# Nanobody mutations at the interface with a PAAR domain-containing protein

The target was a PAAR domain-containing protein from *Spartinivicinus ruber*.

Target sequence: MQPICLLGDSCTGHADFPPRNNTGSDHYLVINGRPVHCVGHGWADHCNPVPVCHAGVLAAGSAYMTVNGNAVARIGDPISCGSQVATGDSYWVLD

Starting nanobody, numbered sequentially along the chain: DVQLVESGGGLVQPGGSLRLSCAASESISSTYNLAWYRQGPGEQRELVAVIHKDGRANYADSVKGRFTISRDNAKNMVYLLMSNLRPEDTAVYYCNRLSSYPWGQGTQVTVSS

This is the structural model for those sequences.
Amino acid sequence: MQPICLLGDSCTGHADFPPRNNTGSDHYLVINGRPVHCVGHGWADHCNPVPVCHAGVLAAGSAYMTVNGNAVARIGDPISCGSQVATGDSYWVLD
Amino acid sequence: DVQLVESGGGLVQPGGSLRLSCAASESISSTYNLAWYRQGPGEQRELVAVIHKDGRANYADSVKGRFTISRDNAKNMVYLLMSNLRPEDTAVYYCNRLSSYPWGQGTQVTVSS
């Protein structure tokens, strides 16, 4: 079981790209006032020192919770850029 | 395809209690995590309580200690017992799985003096 990721949460970063925040969320469902983050929702640009910059989208989420057909994010779920979700709400856990 | 129908809403005074019911068209034993959601006028839908298939319950911060989710698999029912109701609990309440199934009509709860 892993904590649910919500709008305002962070990723691990990958290679020489630092952690950054998600930017996309569902507008229909909130948990404790924070919108849920789902597959296809965006992550901010992040840049390495060269620089190379890119954004990301959540690539996979929980099979046990969906919003509008899109799986809800958990800590550890993959982001398209190679990062993983790093933070979430420790009370709300999903398989 | 399970159908879930909410009932038991009504008008109550602040501090009052109400029990919401959710009737399932099929067995809801062990295979489903079930939840109550609510939506006030002009507001986003809020996850209120979850009853997991293993029997664990989780609650939104705003309802902890006041609401209790339960289920009766023999009757295919999910319940939300609401105590110490406040005006901010006024909403349409929906029962659903944690999956994106079609929403029912909901049941209106109005907390007003």

All structures and effects on binding reported here came from computation, not experiment.

## CDR2 and CDR3 contacts

Step 1 introduced H52K/N58Q into CDR2 of the starting nanobody, the initial baseline. H52 had grazed target V93, and N58 had rested against target Y91 and W92. The bottom line was no predicted change in binding, so the baseline stood. K52 and Q58 hydrogen-bonded to the backbones of target V93 and Y91, respectively, but binder S100 lost hydrogen bonds to target T66 and V67. Gains and losses may have cancelled.

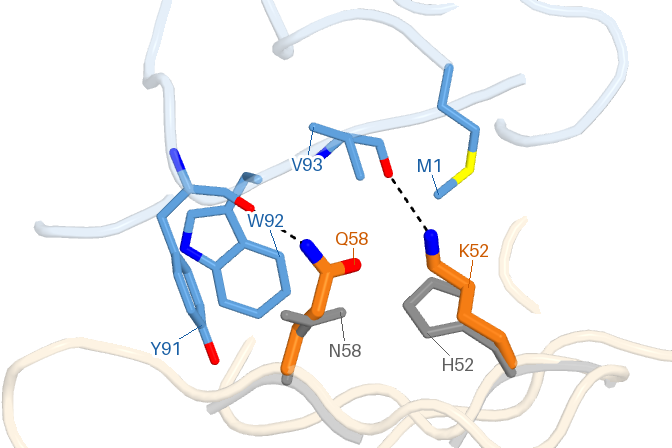
H52K/N58Q is shown near target M1, Y91, W92 and V93, with old side chains gray, new ones orange and target residues blue. In every panel, a dashed line is a polar contact in that particular model; the text goes by what most predictions agree on, which may be fewer bonds.

Step 2 paired H52K with L98M. In CDR3, L98 had lain against target M65 and formed a backbone-to-backbone hydrogen bond with target T66. In the presence of this pair, predicted binding appeared greatly diminished, and the nanobody could not be placed reliably. The earlier tolerance of K52 cast suspicion on the flexible methionine, although L98M was not isolated.

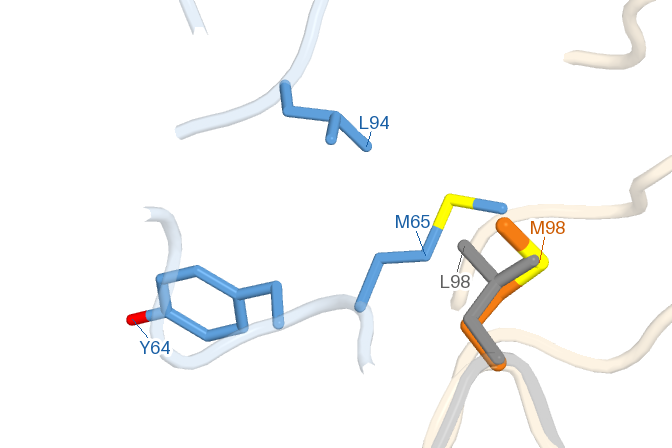
L98M, laid onto the earlier design's pose, is shown with target Y64, M65 and L94.

Step 3 made Y59H in CDR2, where the backbone of Y59 had hydrogen-bonded to target Y91. What this variant did to predicted binding, relative to the baseline, was reduce it sharply. No dependable binding mode emerged. Histidine offers the same backbone, so its smaller, more polar ring may have supported this segment poorly.

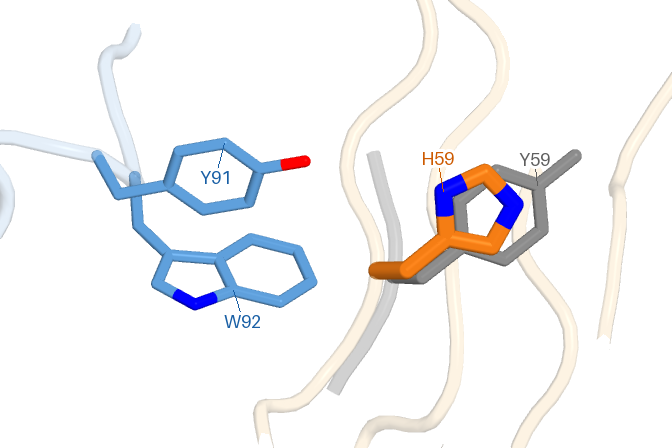
Y59H is shown with target Y91 and W92.

Step 4 combined L98M with S99L, replacing the leucine beside target M65 and a serine that only brushed target Y64 and T66. The bottom line was much poorer predicted binding, with the nanobody's position uncertain. Both variants containing M98 had thus fared badly, suggesting that branched leucine fitted this spot better, though S99L could also have contributed.

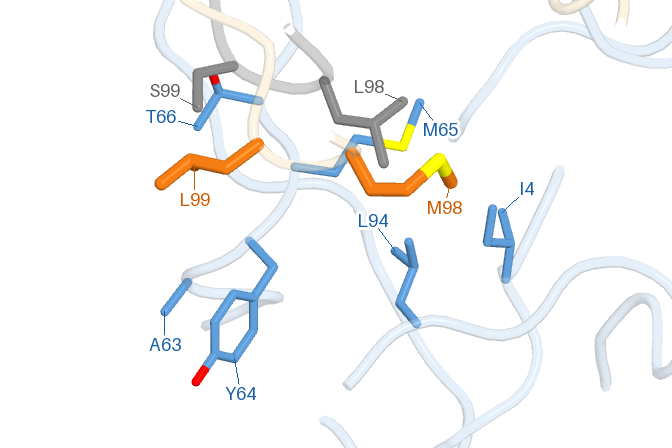
L98M/S99L is shown with target I4, A63, Y64, M65, T66 and L94.

Step 5 introduced V50I/S99Q. V50, in CDR2, had sat against target W92, while S99 had made only its glancing contacts. With these mutations, modelled binding appeared unaffected, and neither was kept. I50 preserved the nonpolar contact, and Q99 reached target Y64 and hydrogen-bonded to the backbone of target A63. The polar gain may have merely repaid the cost of displacing water.

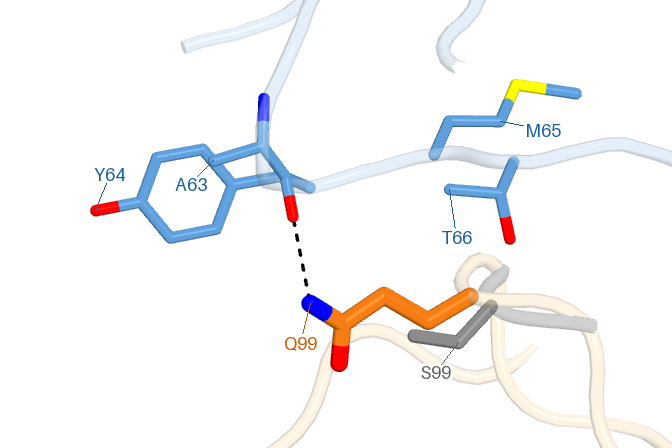
S99Q is shown with target A63, Y64, M65 and T66.

## CDR1 and the CDR2 face around target Y91

Step 6 made Y32R/A57V. Binder Y32, in CDR1, had no persistent target contact, and A57, in CDR2, had just reached target Y91. The effect on predicted binding was to improve it, and this variant became the baseline. R32 and V57 engaged the target no more than their predecessors. Elsewhere, framework Q44 gained contact with target H27, while binder S100 lost hydrogen bonds to target T66 and V67. These contacts did not explain the gain, and neither mutation could be credited alone.

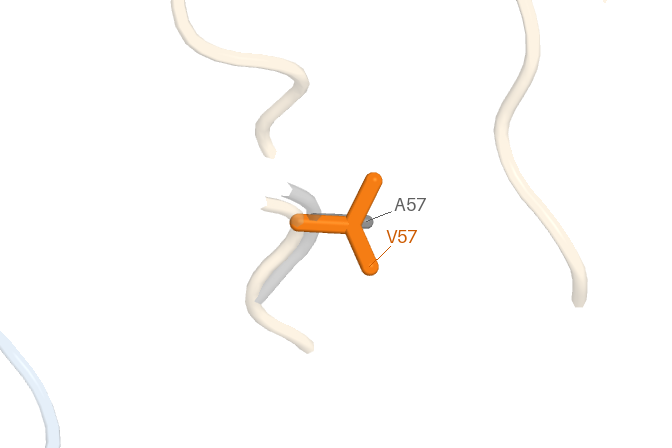
A57V is shown, with no target residue near enough to be drawn.

Step 7 tested N58Q alone. In the new baseline, N58 hydrogen-bonded to the backbone of target Y91 as well as lying against target Y91 and W92. The bottom line was poorer predicted binding. Q58 kept those interactions, but framework Q44 lost contact with target H27, and framework R45 and D61 lost hydrogen bonds to target Y28 and N32, respectively. The extra methylene may have shifted the nanobody, a cost not evident in step 1, where both the baseline and residue 52 differed.

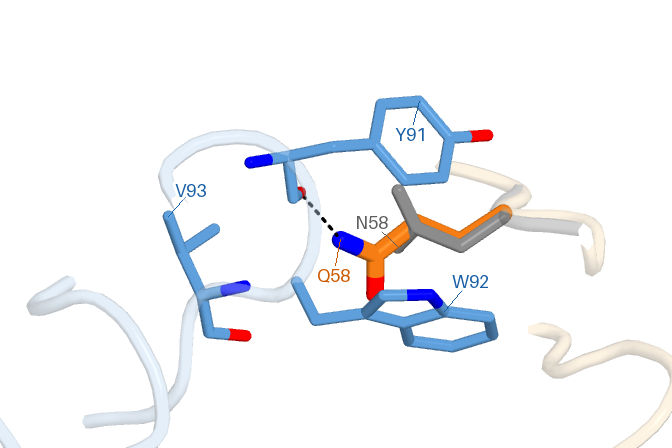
N58Q is shown with target Y91, W92 and V93.

Step 8 introduced Y59F, removing the hydroxyl from the residue whose backbone bonded to target Y91. In its presence, predicted binding appeared enhanced, and the mutation joined Y32R/A57V in the baseline. F59 made the same backbone bond, so its direct contact did not account for the gain. Given the histidine result, a nonpolar side chain plausibly seated this stretch of CDR2 better.

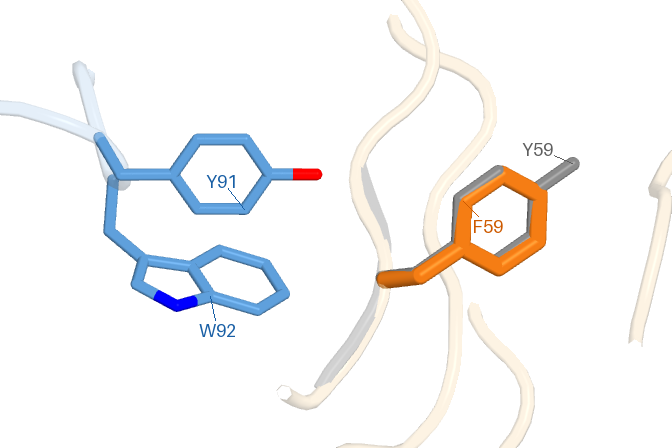
Y59F is shown with target Y91 and W92.

Step 9 made R56Q in CDR2, where R56 had leaned on target M1. By this stage, binder N33, H52 and L98 all touched target Y64, with H52 also hydrogen-bonding to it. What R56Q did to predicted binding was reduce it greatly. Q56 made no lasting target contact, and those interactions with target Y64 disappeared. Binder R32 instead met target Y64 and formed a salt bridge with target D95. Arginine's length or charge may have maintained an arrangement that the new salt bridge could not replace.

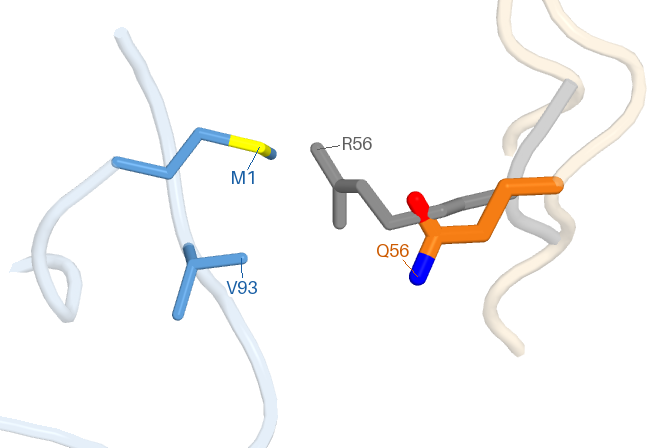
R56Q is shown with target M1 and V93.

Step 10 introduced V50R/N58R at positions that both contacted target W92, with N58 also bonded to target Y91. The bottom line was weaker predicted binding. The arginines retained those contacts, and R50 added a hydrogen bond to the backbone of target V93. However, binder R32 again engaged target Y64 and D95, while binder N33, H52 and L98 lost their hold on target Y64. Long, positively charged side chains so close together may have disturbed the fit.

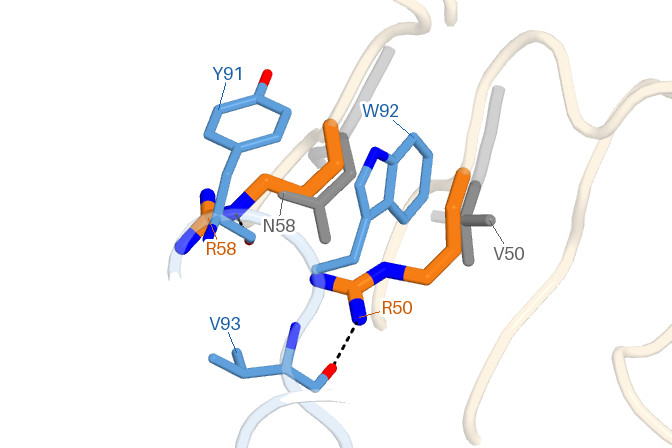
V50R/N58R is shown with target Y91, W92 and V93.

Step 11 made F59L, again changing the residue whose backbone bonded to target Y91. With leucine present, computed binding appeared unaffected, and F59 was retained. The backbone bond persisted. Hydrophobic bulk, rather than an aromatic ring as such, therefore seemed to be what this position needed.

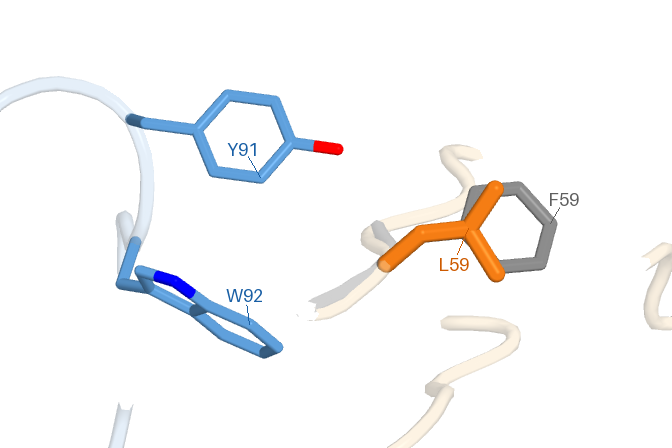
F59L is shown with target Y91 and W92.

Step 12 introduced V57F/S99Q. V57 had skimmed target Y91, and S99 had lightly touched target A63 through T66. What the pair did to predicted binding was essentially nothing, so it was not carried forward. F57 remained marginal to the interface, and Q99 repeated its contacts with target A63 and Y64. Both positions appeared to have room for these larger side chains without benefiting from them.

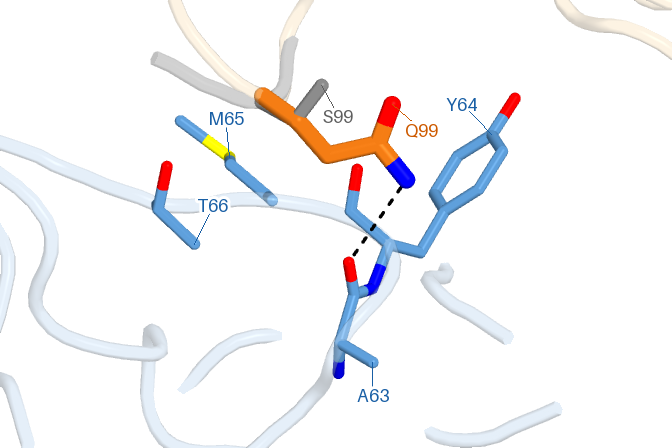
S99Q is shown with target A63, Y64, M65 and T66.

Step 13 made F59A, reducing the side chain at the backbone contact with target Y91 to a methyl group. The bottom line was poorer predicted binding. A59 still formed the hydrogen bond, so the difference presumably lay in lost bulk, which phenylalanine or leucine could have used to brace the nanobody locally.

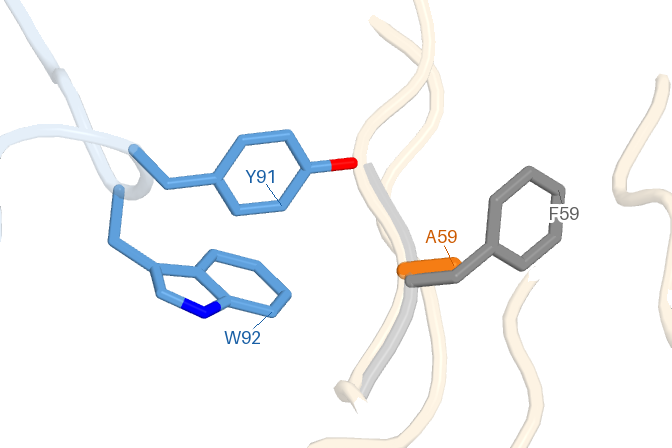
F59A is shown with target Y91 and W92.

Step 14 introduced N58W/F59W. Both original residues had hydrogen-bonded to target Y91, and N58 had also touched target W92. In the presence of the tryptophans, predicted binding appeared severely diminished, and no trustworthy complex was obtained. Adjacent indole rings may have overcrowded the site, although their individual effects could not be separated.

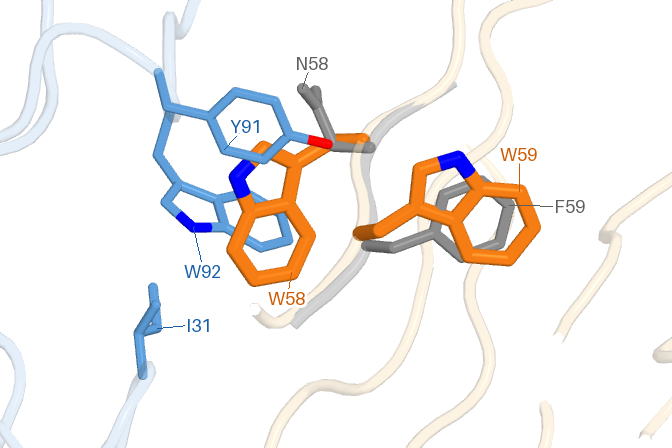
N58W/F59W, laid onto the earlier design's pose, is shown with target I31, Y91 and W92.

Step 15 made H52M/D54F in CDR2. H52 had rested on target Y64 and hydrogen-bonded to it, whereas D54 had no regular target partner. The pair's effect on predicted binding was to reduce it drastically, leaving the binding mode unresolved. Methionine could not reproduce the histidine's hydrogen bond, but exchanging aspartate for a bulky hydrophobe might equally have upset the loop.

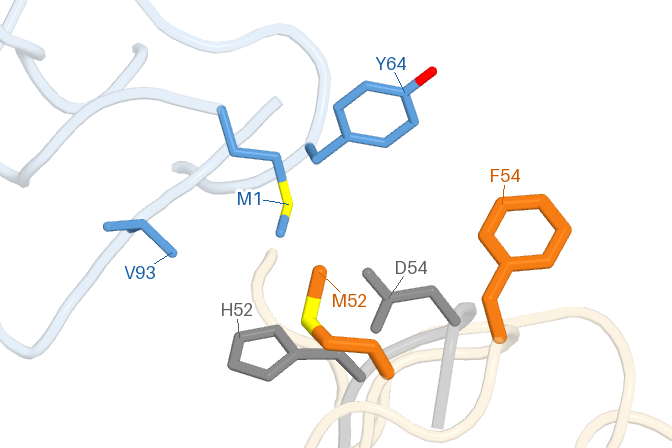
H52M/D54F is shown with target M1, Y64 and V93.

## The edge near target T66 and the CDR2 contacts

Step 16 introduced R56M/S100I. R56 had contacted target M1, and S100, in CDR3, now only grazed target T66. The bottom line was weaker predicted binding. M56 still touched target M1, and I100 formed a backbone-to-backbone bond with target T66. Yet binder N33 lost contact with target Y64, binder H52 lost its bond to that tyrosine, and framework Q44 left target H27. As with R56Q, removing arginine coincided with a loosening around target Y64, though S100I may have shared responsibility.

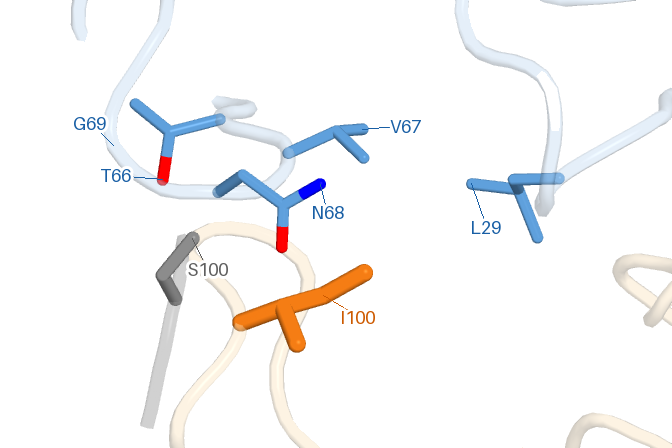
S100I is shown with target L29, T66, V67, N68 and G69.

Step 17 made S100T alone, adding a methyl group to the serine at the fringe of target T66. With threonine present, modelled binding appeared unaffected, and serine was kept. The backbone of T100 hydrogen-bonded to target T66, but such a peripheral bond probably offered little over one to water.

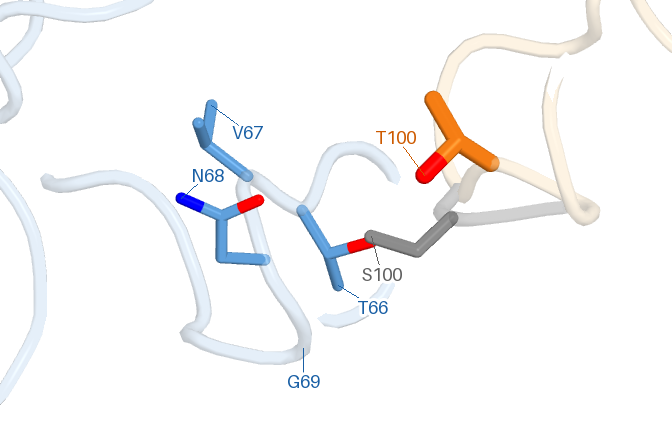
S100T is shown with target T66, V67, N68 and G69.

Step 18 introduced V50M/S100Q, replacing the valine against target W92 and the serine near target T66. What this variant did to predicted binding was reduce it. M50 still met target W92, and Q100 bonded to the backbone of target T66, but binder N33, H52 and L98 lost interactions with target Y64. The same losses had accompanied V50R/N58R, hinting that long side chains at position 50 fitted less well than valine or isoleucine, although none was tested alone.

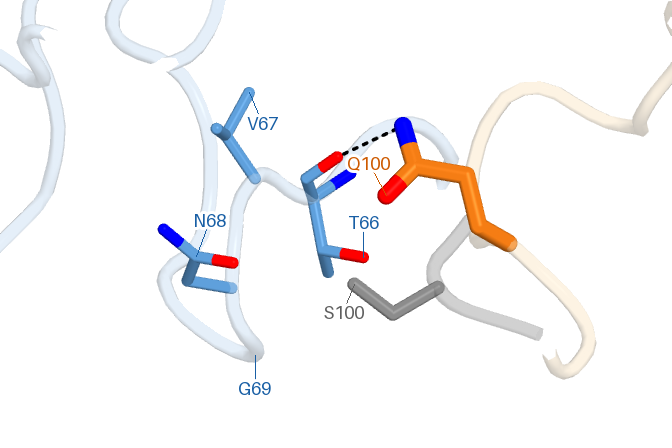
S100Q is shown with target T66, V67, N68 and G69.

Step 19 made N58M, replacing the asparagine that touched target Y91 and W92 and bonded to the backbone of the former. The bottom line was far poorer predicted binding. M58 stayed against both rings but lost the hydrogen bond, and the interactions of binder N33, H52 and L98 with target Y64 again fell away. Because Q58 and R58 had kept the bond without improving predicted binding, both asparagine's polarity and its short reach probably mattered.

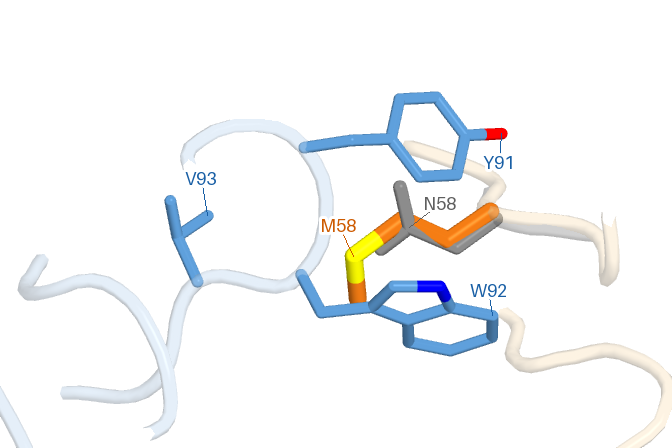
N58M is shown with target Y91, W92 and V93.

## The overall interface

The best design was the baseline from step 8, carrying Y32R/A57V/Y59F. It was predicted to bind far better than the starting nanobody, and its interface was modelled with confidence.

Final sequence: DVQLVESGGGLVQPGGSLRLSCAASESISSTRNLAWYRQGPGEQRELVAVIHKDGRVNFADSVKGRFTISRDNAKNMVYLLMSNLRPEDTAVYYCNRLSSYPWGQGTQVTVSS

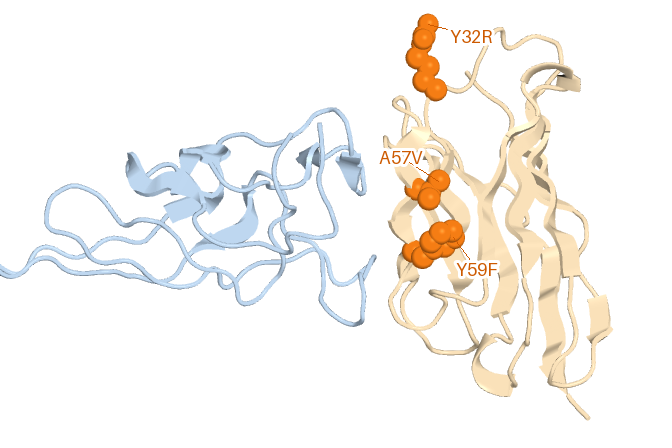
The whole final complex is shown with the target pale blue, the binder pale orange and side chains differing from the start as orange spheres.

The predictions favored a binder that presented its framework to target residues 27–32. Binder R45 and L47 paired backbone to backbone with this stretch, supported by binder Y37, Q44, E46 and D61. These positions were never mutated, so their side-chain preferences remained untested.

Against target Y91 and W92, the models favored a short, polar asparagine at binder position 58 and a compact, branched hydrophobe at 50. Position 59 did best with phenylalanine or leucine, less well with tyrosine or alanine, and very poorly with histidine. Arginine was preferred at binder position 56, beside target M1. Binder N33, H52 and L98 gathered around target Y64, with L98 also engaging target M65 and T66, while binder K53 formed a salt bridge with target D95. R32 and V57 were favored as a pair, for reasons the contacts left open.

The predictions argued against lengthening residue 58, replacing R56 or disturbing the cluster around target Y64, whose loss consistently accompanied weaker computed binding. More tentatively, they disfavored long side chains at binder position 50 and methionine at 98. Extra hydrogen bonds from binder positions 99 and 100 brought no predicted benefit, so preserving the fit around target Y64, Y91 and W92 appeared to matter more than adding contacts at the edge.